# Editing a minibinder against a probable chorismate pyruvate-lyase

The target is a probable chorismate pyruvate-lyase from Burkholderiales.

Target sequence: MGRRQGRLREGAQGRAAPRARTRRRVRSRLKPDSKPPRRSVLRQWLHAPGSLSRRLAALGDRFAVQTLRQGPARLHRREIEQLGHHARGRVWVREVLLRVDGLPMIWARSVAPRPSLAGPWRALLGLGSRPLADLLFKDPRVTRSPLRVEHLSHGSPLRERMLRQWFKANGHKPPHNMVWARSSIFHKHGAPLRVMEVFSPKLAGWKPPIGKQIAKDSTRH

Starting binder: MSSSEDEEDELINRINILISELADEAEAAGDRESLRLARRLLYIYFRAAFLEPGGPAHRSVRRRLRRRIRRHLRRTGKDAARYAELLAALAA

The predicted pose of the binder on its target:
């Protein structure tokens, strides 16, 4: 019986260790105070360039975007700091879960100043359940700031926001150690769109897909 | 105070999500008229969503959205039951 719960009986997933993953001991240079993911594999996810949605889609048979919120909201402190003079009053927010084979892997929060949504980022309004990557990586006019790795402290407003949304969507809390995120700011015709992605620690069970090779420098993109 | 604002934020959020779901369904079904409606409703509501949710201007926009939906249903004969949840949220 071994009746336990959870992921163990999820369709084709079996254990958390599909063959594609590597758990090789990587020399971590991560500082204790910034407490990056404890495994080098999660750090690889946090720093992987390009479309997170494509990498997630490669992990399983079904990739889905579930929209949890879309509408006006106030900015959190770290969003104000990163958006600078673009950040006045309430902004437009889109919050989603990214799921692979039904499992929630990423909670993401995108924020755009009101003029961004009235102009260059208008397509965000009608994106629906399509991945945001469709607006980002196929458009040569879009630029992206360097990725920043961020820590969502327990009790912080953004983490509390994620907990409420996650619980509403899933009926249970996310992993307690789901505290690592990355963010960047995309620009189109000078209009910003900030995207933050909070990573489930379950992703440490799989090396981020990067093509057919073993890692190395054949990242081809 | 904050509880009342949380309820209004939830209403705005629910309205946006319901319209987005209608857009997804229309797109999947190849229903161009319903997709155009949903996208138009999203844009109209976006322009008004920053207004005070309990205020007359915001309520006026919600009434406008309801009228557009009812007109669409009369013109197309589409199943009104699919819009019932959105119409109820807009009437709140």
């Amino acid at each position: 019986m071994g009746r336990r719960q959870g992921r163990l009986r999820e369709g084709a997933q079996g254990r958390a260790a599909p063959r594609a993953r590597t758990r090789r001991r990587v020399r971590s240079r991560l500082k204790p105070d910034s407490k990056p993911p404890r495994r080098s594999v999660l750090r690889q996810w946090l720093h992987a360039p390009g479309s997170l949605s494509r990498r997630l889609a490669a992990l399983g048979d079904r990739f889905a975007v579930q929209t949890l919120r879309q509408g006006p909201a106030r900015l959190h402190r770290r969003e104000i700091e990163q958006l600078g003079h673009h950040a006045r009053g309430r902004v437009w927010v889109r919050e989603v879960l990214l799921r692979v084979d039904g499992l929630p892997m990423i909670w993401a929060r995108s924020v755009a100043p009101r003029p961004s949504l009235a102009g260059p980022w208008r397509a965000l309004l009608g994106l629906g359940s399509r991945p945001l990557a469709d607006l980002l990586f196929k458009d040569p006019r879009v630029t992206r700031s360097p990725l920043r790795v961020e820590h969502l402290s327990h009790g912080s407003p953004l983490r509390e926001r994620m907990l409420r949304q996650w619980f509403k969507a899933n009926g249970h809390k996310p992993p307690h150690n789901m505290v690592w995120a990355r963010s960047s700011i995309f620009h189109k015709h000078g209009a910003p769109l900030r995207v933050m992605e909070v990573f489930s620690p379950k992703l440490a069970g799989w090396k981020p897909p990067i093509g057919k090779q073993i890692a190395k420098d054949s990242t081809r993109h | 105070m904050s509880s009342s604002e949380d309820e209004e934020d939830e209403l705005i959020n629910r309205i946006n999500i319901l319209i987005s779901e209608l857009a997804d369904e229309a797109e999947a079904a190849g229903d161009r008229e319903s997709l155009r409606l949903a996208r138009r409703l999203l844009y109209i509501y976006f322009r008004a969503a920053f207004l005070e949710p309990g205020g007359p201007a915001h309520r006026s926009v919600r009434r406008r959205l309801r009228r557009r939906i009812r007109r669409h249903l009369r013109r197309t004969g589409k199943d009104a039951a699919r819009y019932a949840e959105l119409l109820a949220a807009l009437a709140a």

All structures and changes in binding described here are predictions, not measurements.

## F46V

Can valine replace the binder's Phe46, which lies on helix 2 against target Trp92, Arg114, Leu117, Ala118 and Leu125?

The edit is predicted to destabilize the complex, so the starting design remains the incumbent, the best so far. Val46 reaches only Trp92 and Leu125, and the binder shifts. Valine is probably too small for this largely nonpolar patch.

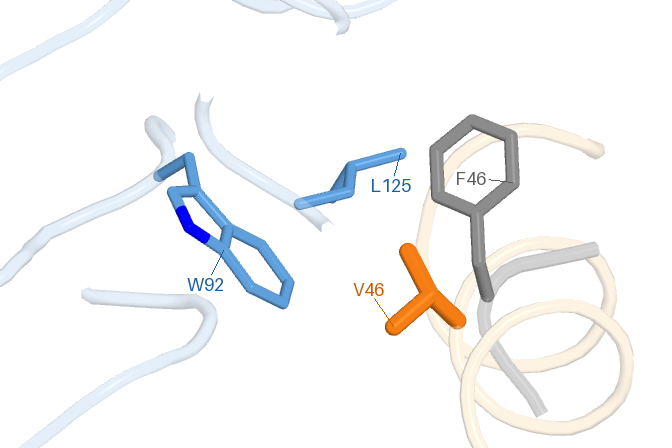
F46V near target Trp92 and Leu125, with the old binder overlaid on the new pose (old side chain gray, new orange, target residues blue). Each close-up shows one of several predicted models, with close polar atoms joined by dashes; only those that persist from model to model count as bonds in the text.

## I17M+Y43R

On binder helix 1, Ile17 touches target Thr67, Leu68 and Arg69, while Tyr43 on helix 2 meets target Arg122. How do methionine and arginine compare?

This mutant is a poorer predicted binder and is dropped. Met17 loses Leu68, and Arg43 finds no lasting partner. Repulsion from Arg122 may contribute, though either edit could be responsible.

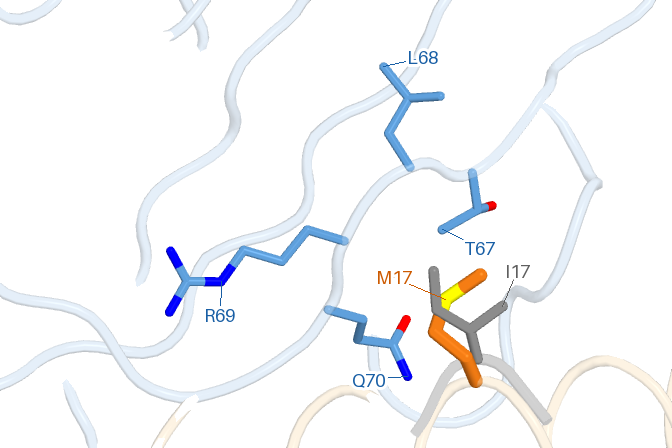
I17M beside target Thr67, Leu68, Arg69 and Gln70.

## Y43D+F50S

Binder Phe50, on helix 2, nestles among target Pro72, Arg90, Val91, Trp92 and Arg114. What if it becomes serine while Tyr43, beside target Arg122, becomes aspartate?

The pair comes out far behind in the prediction, and the binder can no longer be placed reliably. Losing the well-packed Phe50 ring is a plausible cause, although the edits are not separated.

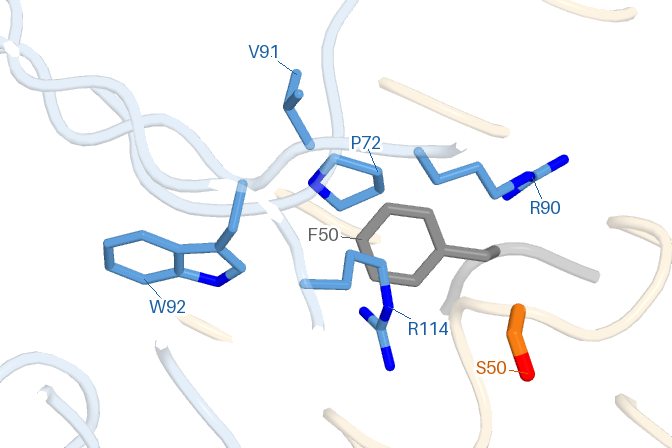
F50S with target Pro72, Arg90, Val91, Trp92 and Arg114.

## E27R

Glu27 on binder helix 1 only grazes target Arg130. What does reversing its charge do?

The edit is predicted to boost binding, and this mutant becomes the incumbent. Arg27 rests against Arg130 despite their like charges. Arginines can stack their flat guanidinium groups, which might offset the repulsion.

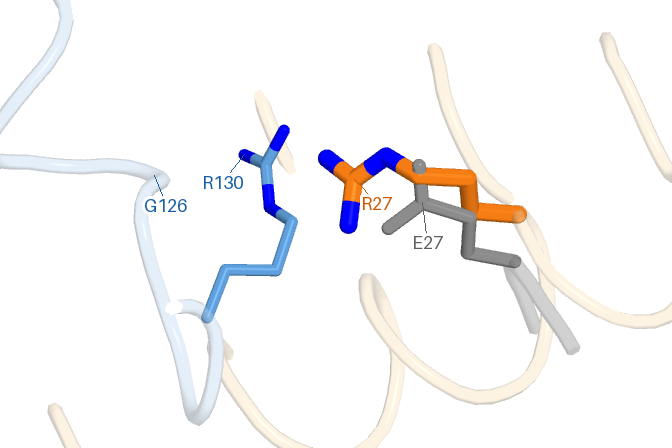
E27R near target Gly126 and Arg130.

## S20H

Binder Ser20, on helix 1, makes faint contact with target Gln70 and Gly128. Does histidine suit this spot?

It is predicted to destabilize the complex greatly and is discarded. His20 hydrogen-bonds to target Gln70 and the Leu125 backbone and touches Gly126 and Gly128. However, binder Asn16 and Asp24 lose hydrogen bonds to the target backbone, and binder Asp9 loses its salt bridge to target Arg90. The bulky ring may unseat its neighbors.

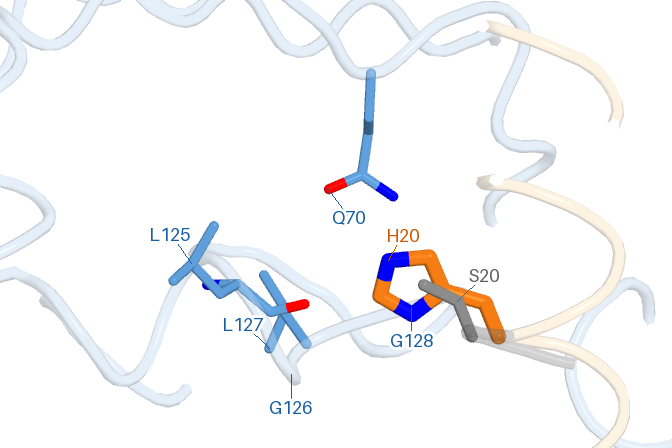
S20H among target Gln70, Leu125, Gly126 and Gly128.

## N13D+R27L

Asn13 on binder helix 1 touches target Arg69 and hydrogen-bonds to the Gln70 backbone. What happens with aspartate there, plus leucine where Arg27 meets target Arg130?

Predicted binding diminishes sharply, so the incumbent stays. Asp13 gains a salt bridge to Arg69 but gives up the backbone bond, and Leu27 hardly reaches Arg130. The new charge pair apparently cannot cover the losses.

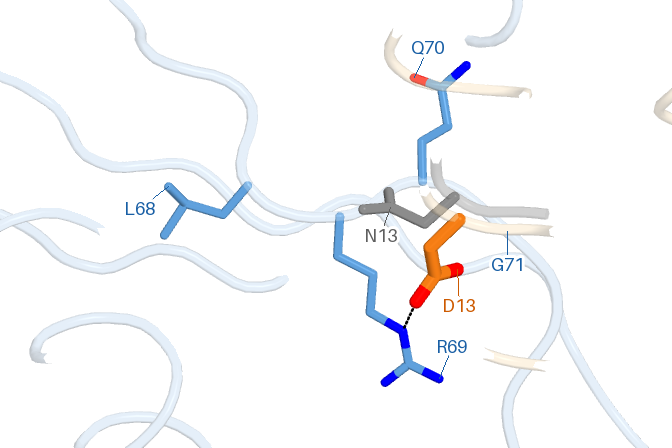
N13D beside target Leu68, Arg69, Gln70 and Gly71.

## R27I

Could isoleucine stand in for binder Arg27, removing the like charge beside target Arg130?

The mutant comes out behind in the prediction. Ile27 has no persistent target contact, suggesting that reach matters more here than relief from repulsion.

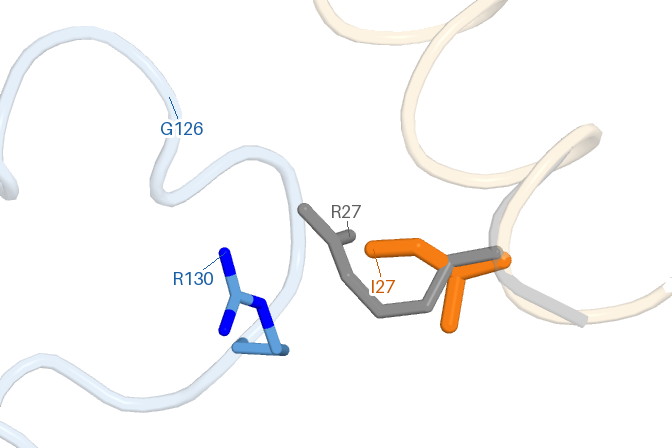
R27I near target Gly126 and Arg130.

## R27K

What about lysine, which keeps the charge that binder Arg27 holds against target Arg130?

Lysine also makes a poorer predicted binder, and arginine is retained. Lys27 sits near Arg130 without packing against it, so the benefit probably comes from arginine's shape rather than its charge.

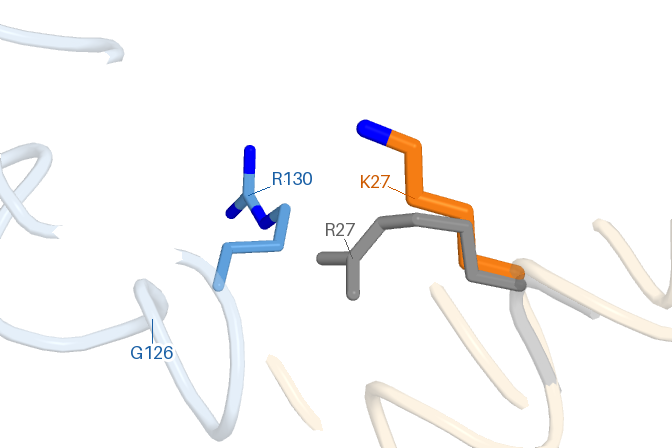
R27K near target Gly126 and Arg130.

## N13D+F50I

Binder Asn13 contacts target Arg69 and Gln70, and binder Phe50 occupies the patch around target Trp92. How do aspartate and isoleucine fare in their respective places?

This is a far poorer predicted binder, with no dependable pose to inspect. Isoleucine may be an inadequate substitute for a broad ring, but N13D appeared in another large setback, so the cause stays open.

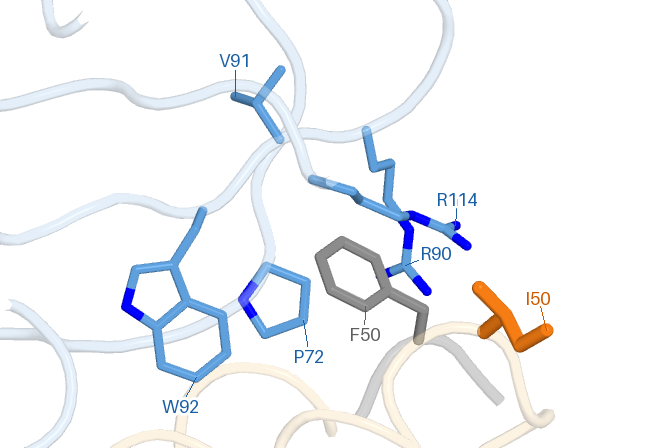
F50I overlaid on the earlier pose, with target Pro72, Arg90, Trp92 and Arg114.

## D9Y+Y43D

Asp9 on binder helix 1 forms salt bridges with target Arg69 and Arg90, while binder Tyr43 touches target Arg122 and Leu125. What if they swap side chains?

Predicted binding is essentially unchanged, and neither edit is kept. Tyr9 lies against target Pro72, Ala73 and Arg90, hydrogen-bonding to the last, while Asp43 forms a salt bridge with Arg122. Gains and losses may cancel.

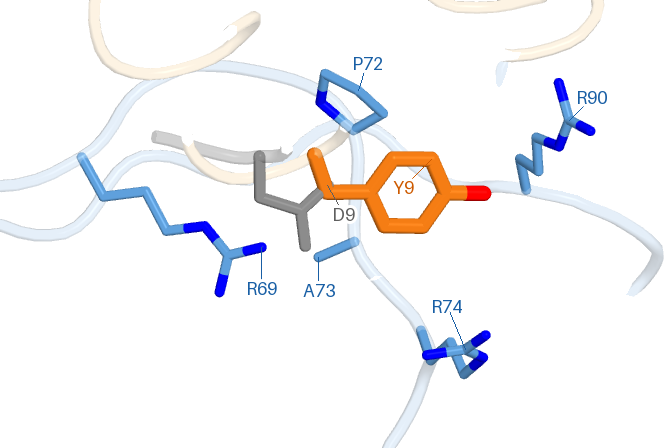
D9Y among target Arg69, Pro72, Ala73 and Arg90.

## N13S+N16V

On binder helix 1, Asn13 and Asn16 both hydrogen-bond to the backbone of target Gln70. The former also touches target Arg69, the latter Gln70 and Trp92. Can serine and valine take over?

Together they are predicted to stabilize the complex, giving a new incumbent. Ser13 preserves its backbone bond, while Val16 keeps only the packing against Gln70 and Trp92. A nonpolar side chain may suit the tryptophan better, but neither edit is tested alone.

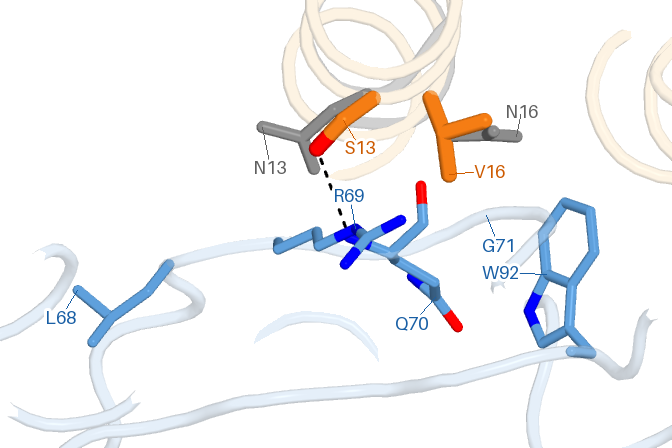
N13S+N16V beside target Arg69, Gln70 and Trp92.

## S20N+D24N

Binder Ser20 skims target Gln70, Leu125 and Gly128. A turn along the helix, Asp24 touches target Gly128 and hydrogen-bonds to Ser129. What does asparagine do at both positions?

The prediction is about level, and the incumbent stands. Asn20 hydrogen-bonds to the backbones of Leu125 and Gly128, but Asn24 loses the Ser129 bonds. One edit may be masking the other.

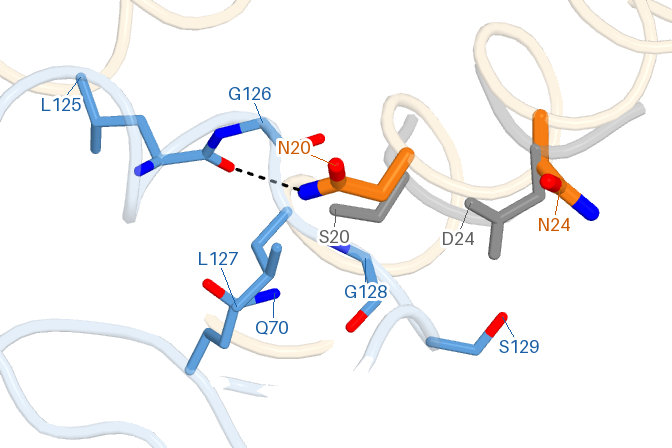
S20N+D24N along target Leu125, Gly126, Gly128 and Ser129.

## D24E+F46L

Binder Asp24 bonds to target Ser129, and binder Phe46 covers target Trp92, Leu117, Ala118 and Leu125. Do the chemically similar glutamate and leucine serve as well?

They are predicted to diminish binding and are set aside. Glu24 trades Ser129 for a salt bridge with target Arg130, while Leu46 holds only Trp92 and Leu117. Exact size seems to matter at one or both positions.

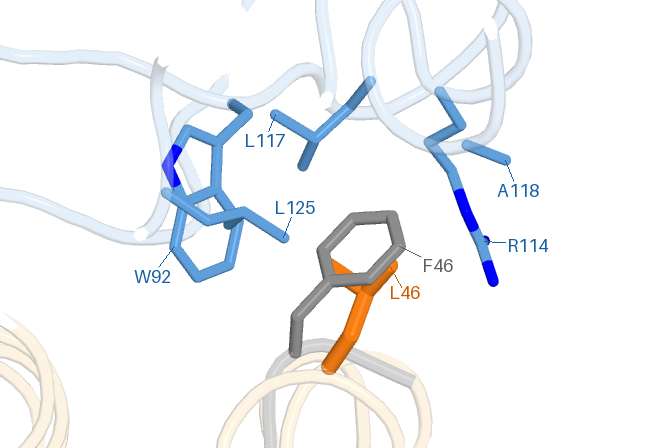
F46L with target Trp92, Leu117, Ala118 and Leu125.

## S60A+A88D

Ser60 and Ala88, on binder helices 3 and 4, have no regular contact with the target. Does editing them matter?

Predicted binding holds about steady, and the edits are not adopted. Ala60 and Asp88 also stay out of the interface, which probably explains the tie.

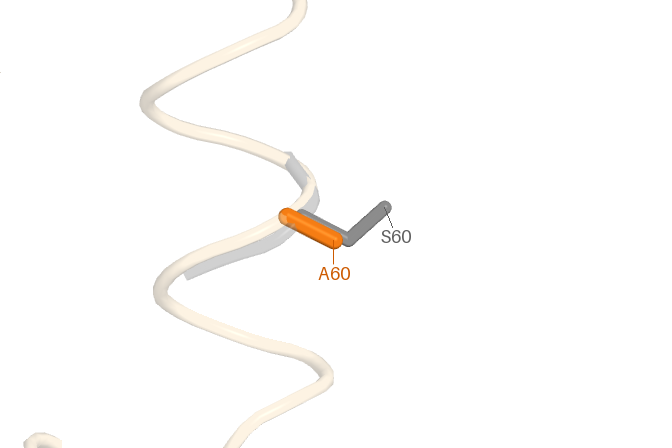
S60A, with no target residue near enough to draw.

## F50W

Is there room for tryptophan where binder Phe50 meets target Pro72, Arg90, Val91, Trp92 and Arg114?

The mutant roughly ties in the prediction, so Phe50 stays. Trp50 keeps the same partners, including the hydrogen bond from its backbone to Arg90. Either aromatic side chain appears sufficient.

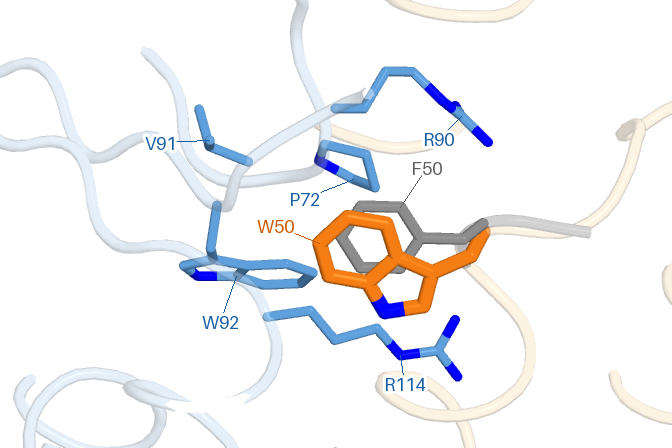
F50W among target Pro72, Arg90, Val91, Trp92 and Arg114.

## S20N+A49V

Binder Ser20 still only brushes target Gln70, Leu125 and Gly128, while Ala49 on helix 2 touches target Pro72 and Trp92. What follows from asparagine and valine here?

This mutant comes out ahead in the prediction and becomes the incumbent. Asn20 again bonds to the Leu125 and Gly128 backbones, now with binder Asp24 still holding target Ser129. Val49 loses alanine's packing, but its backbone hydrogen-bonds to target Arg90. Elsewhere, binder Ile12 and Leu42 gain contact with target Pro72 and Leu125, respectively. Asparagine may fit this loop better than histidine, although the credit cannot be divided between the edits.

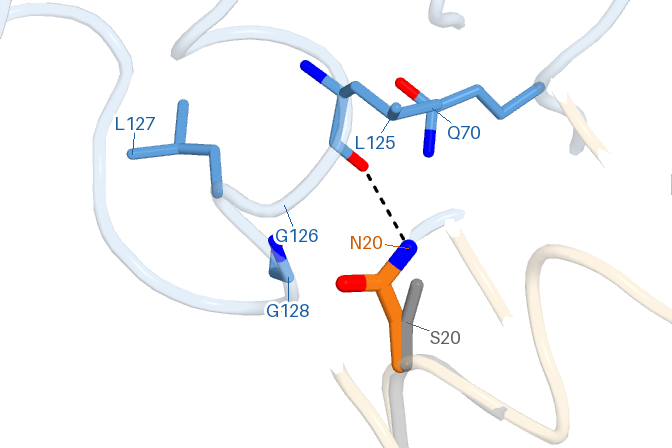
S20N near target Leu125, Gly126 and Gly128, with the old binder overlaid on the new pose.

## E10W+V49E

Glu10 on binder helix 1 forms a salt bridge with target Arg69, and binder Val49 bonds through its backbone to target Arg90. How do tryptophan and glutamate perform instead?

The pair is predicted to destabilize the complex and is rejected. Trp10 scarcely meets target Lys168, and Glu49 only grazes target Pro72 and Arg90. Losing polar contacts without replacement is the likely cost.

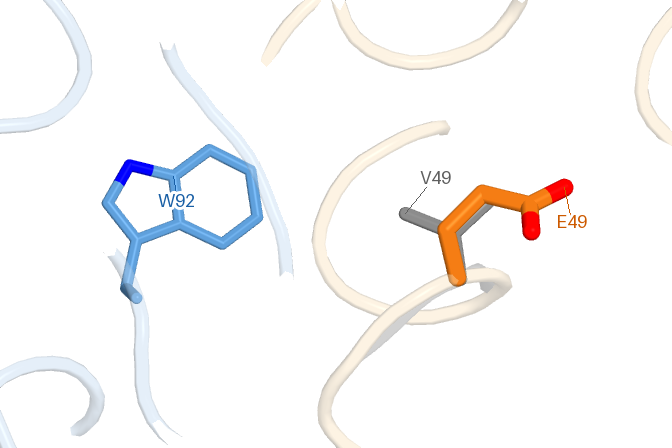
V49E near target Trp92.

## The final design and what the predictions favor

The best design carries N13S+N16V+S20N+E27R+A49V. It is a far better predicted binder than the start, with a confidently modelled interface.

Final binder: MSSSEDEEDELISRIVILINELADEARAAGDRESLRLARRLLYIYFRAVFLEPGGPAHRSVRRRLRRRIRRHLRRTGKDAARYAELLAALAA

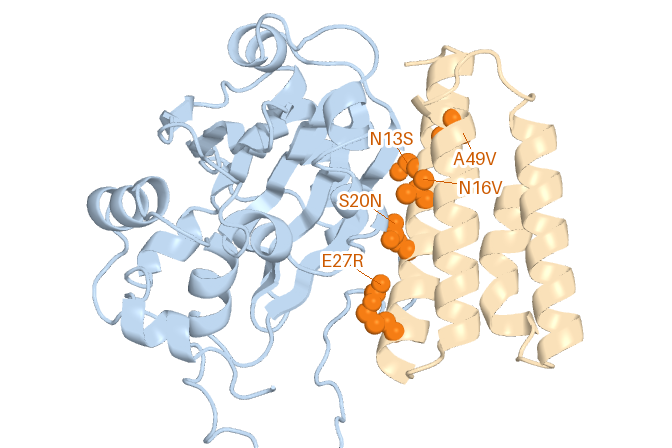
The final complex, with the target pale blue, the binder pale orange and side chains that differ from the start as orange spheres.

On binder helix 2, the predictions favor aromatic side chains around target Trp92: phenylalanine at 46, and phenylalanine or tryptophan at 50, next to Val49.

On helix 1, they favor compact polar residues that hydrogen-bond to the target backbone: Ser13 to Gln70, Asn20 to Leu125 and Gly128, and Asp24 to Ser129. Binder Val16 and Ile17 supply nonpolar packing, Glu10 pairs with target Arg69, and arginine is the preferred residue tried at 27. Several of these preferences rest on paired edits.

The predictions argue against smaller side chains at 46 or 50, histidine at 20 and probably aspartate at 13. They also caution against exchanging a backbone hydrogen bond for a salt bridge, however inviting the target's arginines look.